# Fitting a minibinder to SarZ

The site on SarZ, a helix-turn-helix transcriptional regulator from Bacillota, mixes histidines, charged side chains and a few hydrophobic groups across helices and a loop. A binder must make up for the water it displaces from this largely polar surface.

Target sequence: MTIEKAITHINENWTDIYHHLHYVHQENISHQAIRILQRIEKKSKTKIGDLAAYLQVSHNTASEHIKRLIAKELVSKQRSPKDERQVLVVLTEKGTNILHRHTRLDTEKLKKLLESMEVSEVKAIEKAFSLLSEEAKNVFNS

Starting binder, 83 residues: GPLREARRIVQEENKRTFFEIPDLRFTAGDVEDEIEFIEASDGAEDKEGKLAFLRALYKEINDRIAELQALEKEYTDWLKENQ

All structures and outcomes here are computed predictions, not measurements. Each step modifies the reference, the best design so far. Replacements lie in the binder's first helix unless noted.

## Step 1: D30N/D33E

Binder D30 hydrogen-bonds to target H31, while binder D33 bonds to target S30 and pairs with K72. I'd call D30N/D33E a predicted loser for binding. The hydrogen bonds survive, but packing against H31 and that salt bridge disappear, and either replacement could be responsible.

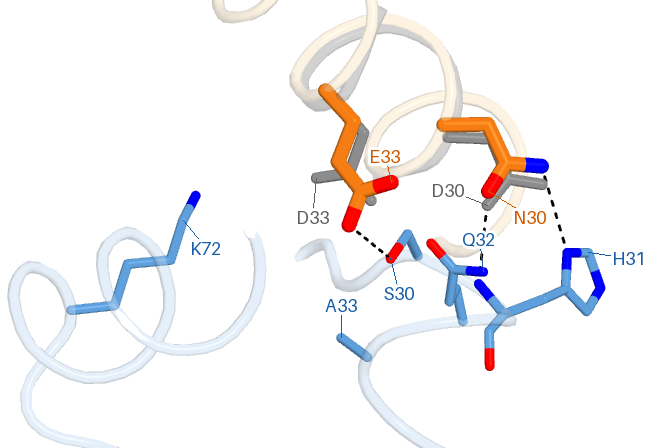
D30N/D33E near target S30, H31 and K72, with old side chains gray, new ones orange and target residues blue. The close-ups each come from a single predicted structure, whose polar contacts are dashed; a bond that most other predictions lack is treated as absent in the text.

## Step 2: F26N

Binder F26 rests against target I29, S30, H31, I34 and H102. In mutant F26N, predicted binding is preserved, and the reference stays. Asparagine keeps the H31 contact and hydrogen-bonds to the I29 backbone, perhaps offsetting the lost packing.

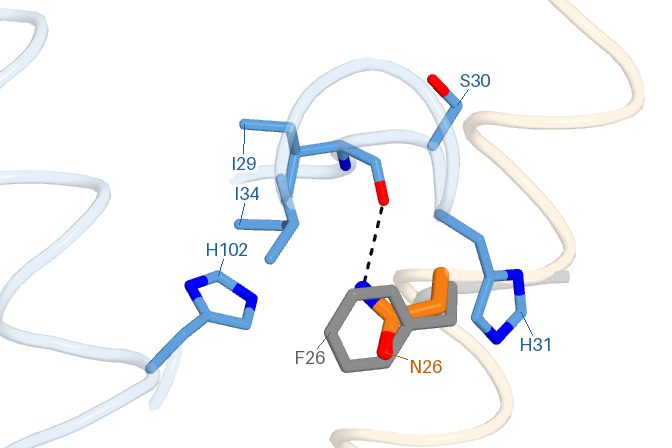
F26N beside target I29, H31, I34 and H102.

## Step 3: G29D

Binder G29 only grazes target N28, I29 and S30. Status of G29D: predicted affinity sharply diminished versus the reference. No reliable bound arrangement emerges. Aspartate may be too bulky this close to the target loop.

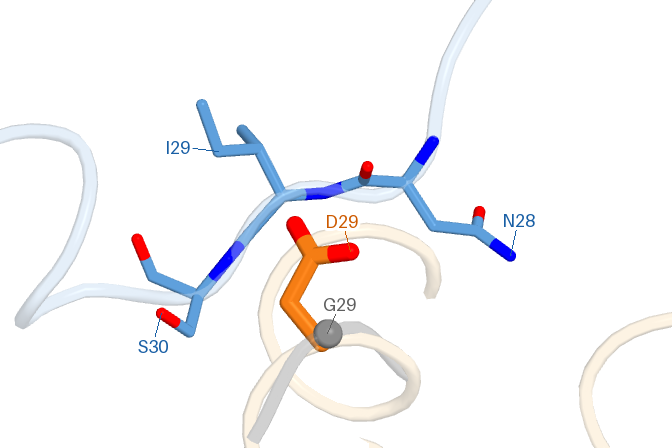
G29D laid onto the reference pose, beside target N28, I29 and S30.

## Step 4: D33E/E36F

Binder D33 and E36 both pair with target K72, and D33 also bonds to target S30. After D33E/E36F, the binder shows a predicted gain in affinity and becomes the reference.

E33 keeps the S30 bond and forms a salt bridge with target R68. F36 lies against target K67 and R68, and the unchanged binder F37 now meets target E64 and H65. The rings probably benefit from covering the hydrocarbon portions of polar side chains, though this step cannot divide credit between the replacements.

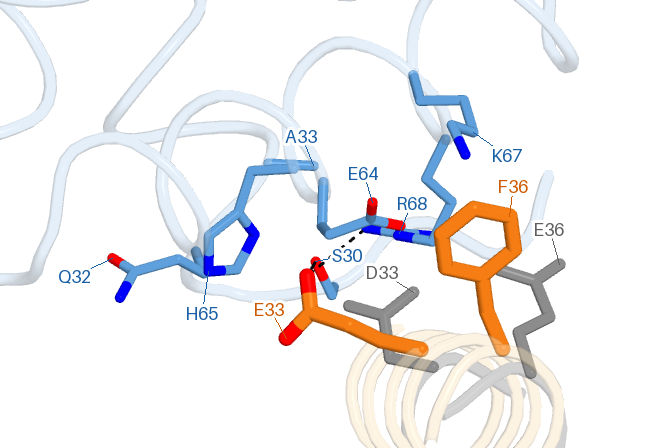
D33E/E36F with target S30, E64, H65, K67 and R68.

## Step 5: F26Y

Binder F26 contacts target I29, S30, H31, I34 and H102. With F26Y installed, the design is predicted to be an equivalent binder, so F26 stays. Tyrosine retains most of the packing and hydrogen-bonds to H102, which may merely repay the cost of desolvating its hydroxyl.

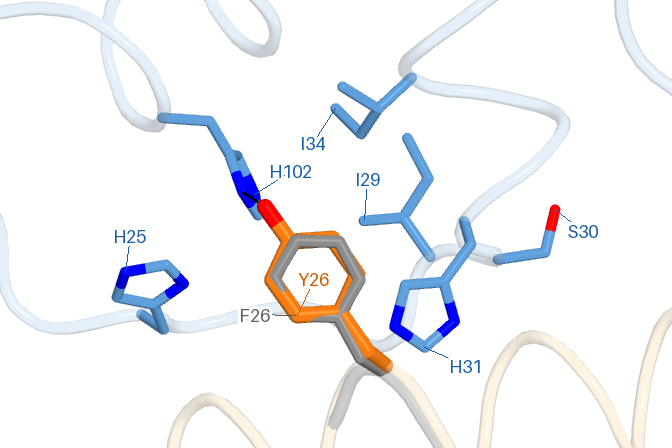
F26Y among target I29, H31, I34 and H102.

## Step 6: G29A

Binder G29 skims target N28, I29, S30 and R68. The G29A variant, set against the reference, is a much weaker binder in the prediction. The methyl touches the loop, but binder R25 loses packing with target H25 and E27, and binder A28 with target N28. Even one added carbon seems to push the helix away.

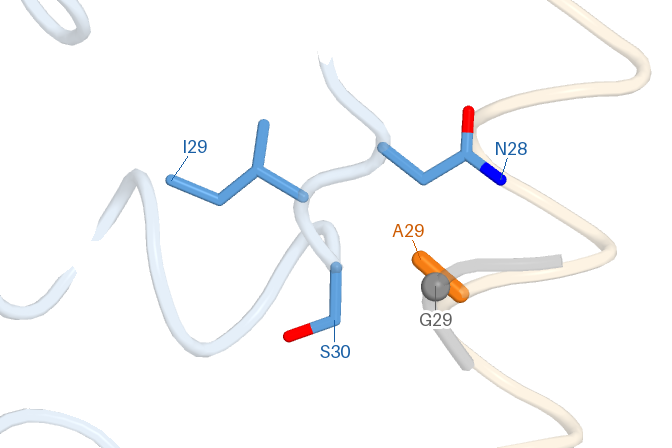
G29A facing target N28, I29 and S30.

## Step 7: R25T/F26V

Binder R25 runs along target H25, Q26 and E27, bonding to the H25 backbone and N28. Binder F26 covers the patch around target I29 and I34. I'd call R25T/F26V a heavy loser for predicted binding. The binder cannot be placed with confidence. Two short, beta-branched residues may cost both reach and helix stability.

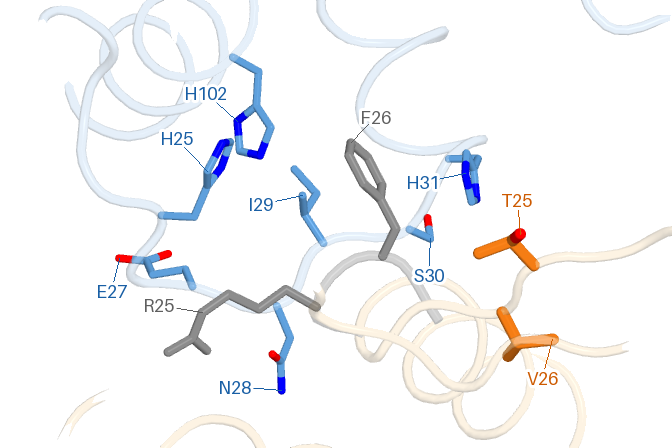
R25T/F26V laid onto the reference pose, near target H25, N28, I29 and H102.

## Step 8: F36R

Binder F36 leans on target K67 and R68. In mutant F36R, modelled binding is greatly diminished. Arginine touches R68 and bonds to it through the binder backbone, but the K67 contact goes, and binder E33 loses its R68 salt bridge. Added positive charge probably disturbs this basic patch.

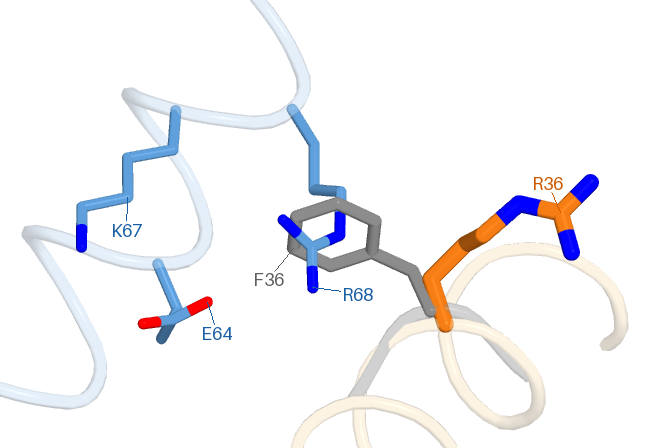
F36R beside target E64, K67 and R68.

## Step 9: Y58H

Binder Y58, in the second helix, hydrogen-bonds to target N28. Status of Y58H: predicted affinity retained, reference unchanged. Histidine hardly reaches N28, but binder E32 picks up a bond to it, possibly compensating.

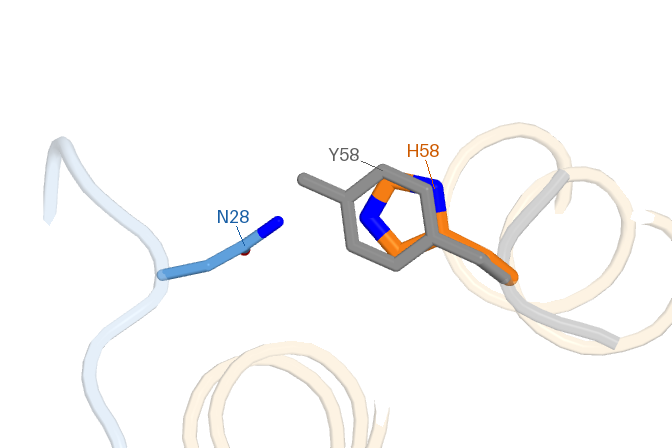
Y58H near target N28.

## Step 10: G29S

Binder G29 makes only glancing contact with target N28, I29, S30 and R68. After G29S, the binder shows a large predicted loss in affinity. No dependable pose results, suggesting that even a small polar side chain lacks room.

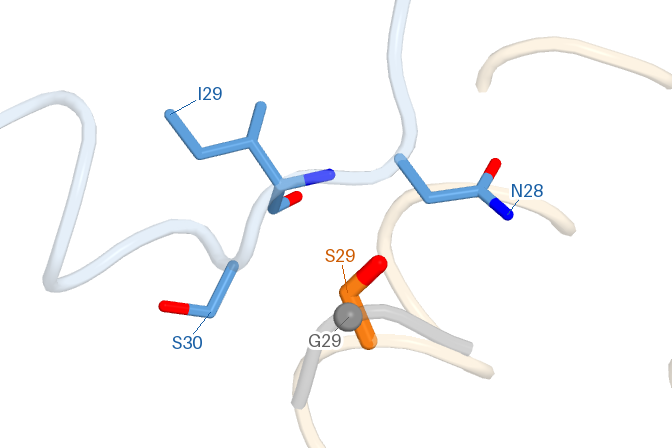
G29S beside target N28, I29 and S30.

## Step 11: F37K

Binder F37 sits against target E64 and H65. With F37K installed, the design is expected to be a far inferior binder. Lysine finds no lasting contact, even with acidic E64, so lost ring packing is the likely cause.

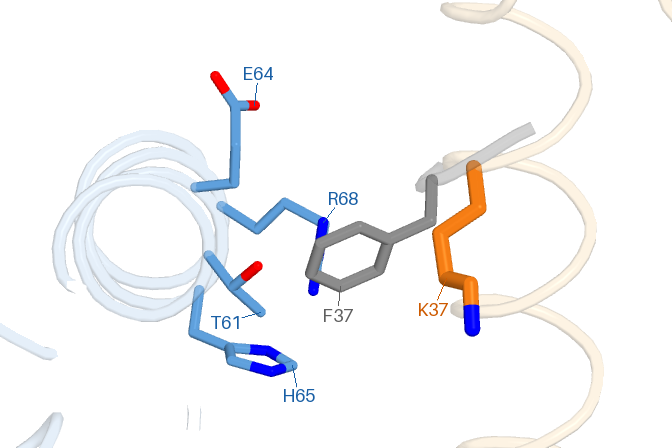
F37K near target T61, E64, H65 and R68.

## Step 12: E32Q/F37V

Binder E32 pairs with target K72, and binder F37 covers target E64 and H65. The E32Q/F37V variant is computed to bind more weakly than the reference. Glutamine only brushes K72, valine holds no steady contact, and binder E33 lets go of target S30. Lost charge and lost reach may both contribute.

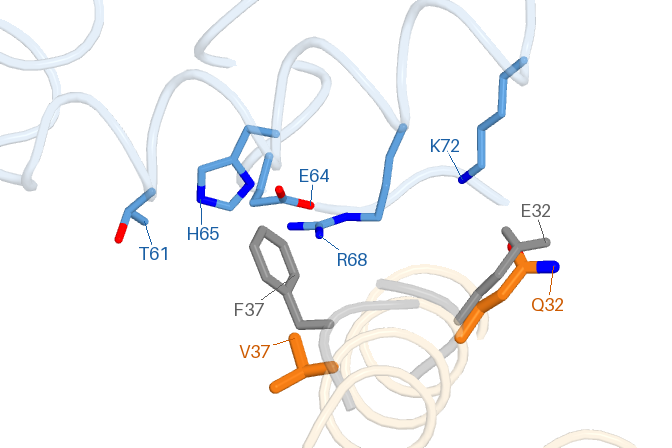
E32Q/F37V with target E64, H65 and K72.

## Step 13: E33A

Binder E33 links target S30 and R68 through a hydrogen bond and a salt bridge. I'd call E33A a predicted loser by a wide margin. Alanine still touches R68 but makes neither bond, and binder D30 loses packing against target H31. The carboxylate appears to anchor this stretch.

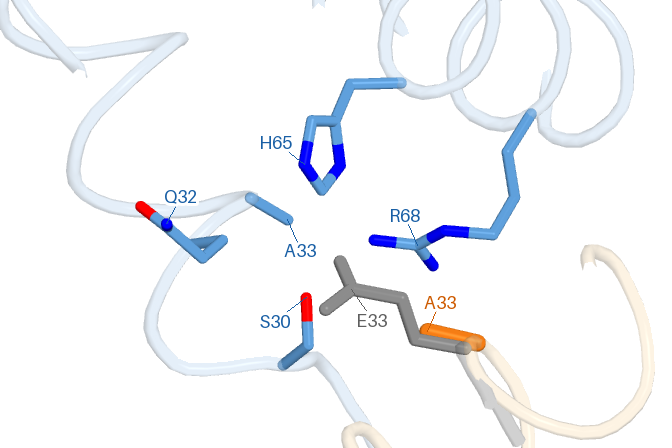
E33A near target S30, H65 and R68.

## Step 14: K15Y/N62H

Binder K15 pairs with target D16 and touches H19. Binder N62, in the second helix, bonds to target N28. In mutant K15Y/N62H, predicted binding is diminished. Histidine keeps the N28 bond, while tyrosine contacts target T15 and H19 and hydrogen-bonds to D16. Losing the salt bridge is a plausible cause, though neither replacement is tested alone.

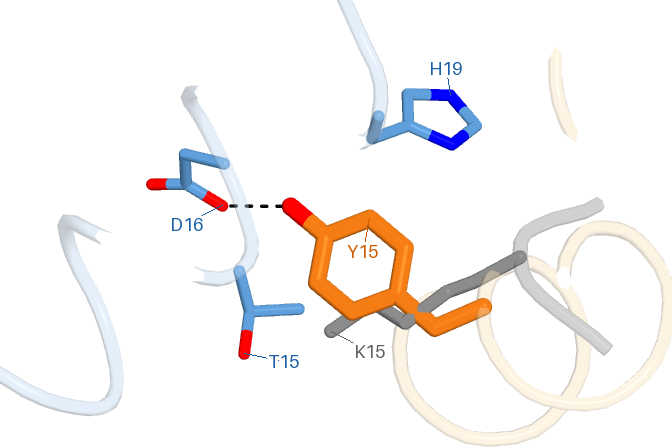
K15Y beside target T15, D16 and H19.

## Step 15: R25H

Binder R25 spans target H25, Q26 and E27, bonding to the H25 backbone and N28. Status of R25H: predicted affinity improved, making this the reference. The new histidine keeps Q26, E27 and the N28 bond but releases target H25. The contacts alone do not explain the gain.

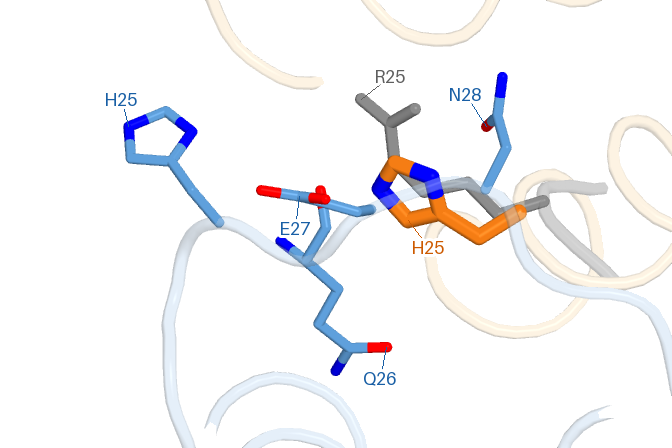
R25H along target H25, Q26, E27 and N28.

## Step 16: N14Q/F37D

Binder N14 scarcely reaches target H19, while binder F37 rests on target E64 and H65. After N14Q/F37D, the binder shows a computed loss in affinity. Glutamine meets H19, and aspartate pairs with target R68, but binder E32 loses its R68 salt bridge and binder E33 its bond to target S30. Ring loss and competition among carboxylates may outweigh the new contacts.

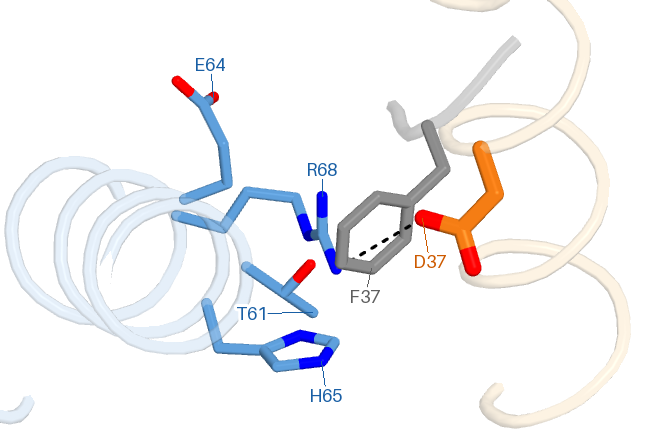
F37D near target E64, H65 and R68.

## Step 17: P22M

Binder P22 lightly brushes target Y18. With P22M installed, the design is predicted to be a superior binder and becomes the reference. Methionine settles against Y18, and binder N14 and K15 gain contacts with target H19 and T15, respectively, although binder F19 leaves H19. Better packing and removal of a helix-distorting proline may both help.

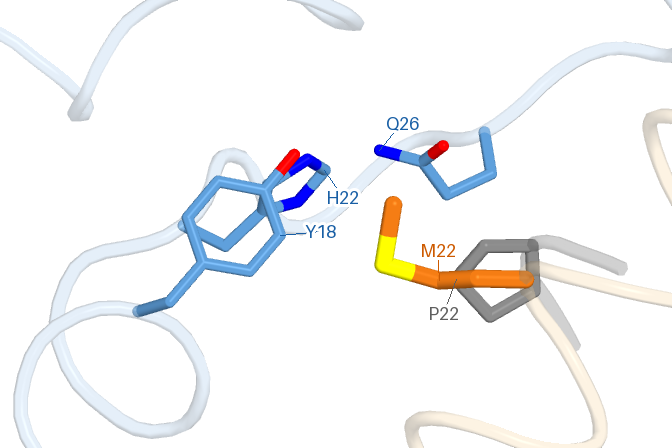
P22M beside target Y18, H22 and Q26.

## The resulting design

The best design carries P22M/R25H/D33E/E36F. It is predicted to bind far better than the start, with a confidently modelled interface.

Final sequence: GPLREARRIVQEENKRTFFEIMDLHFTAGDVEEEIFFIEASDGAEDKEGKLAFLRALYKEINDRIAELQALEKEYTDWLKENQ

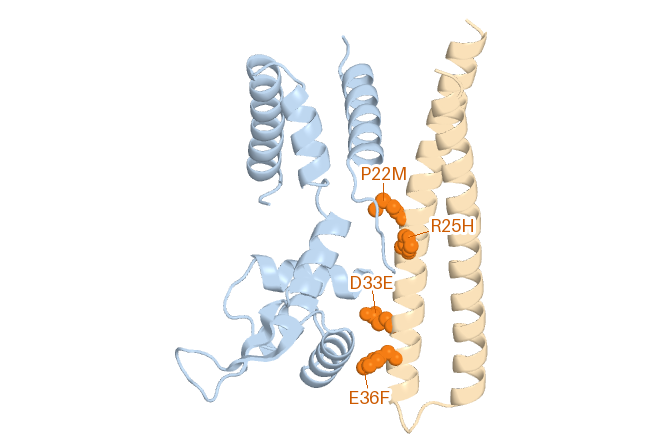
The final complex, with SarZ pale blue, the binder pale orange and the side chains of P22M/R25H/D33E/E36F as orange spheres.

## What SarZ wants from a binder

The predictions favor a helix lying close against target N28 to S30, with glycine at binder position 29. They favor glutamate at 33 to link target S30 and R68, and phenylalanines at 36 and 37 to cover target E64, H65, K67 and R68. Methionine suits binder position 22, against target Y18, and histidine suits 25, bonded to target N28. Binder K15, D30 and E32 seem worth keeping, though that evidence comes only from paired replacements.

Binder position 26 tolerates asparagine or tyrosine, and 58 tolerates histidine. The predictions argue against adding even a small side chain at 29, removing the carboxylate at 33, or trading the rings at 36 and 37 for positive charges. Valine and aspartate at 37 also look unfavorable, although each appears only alongside another replacement.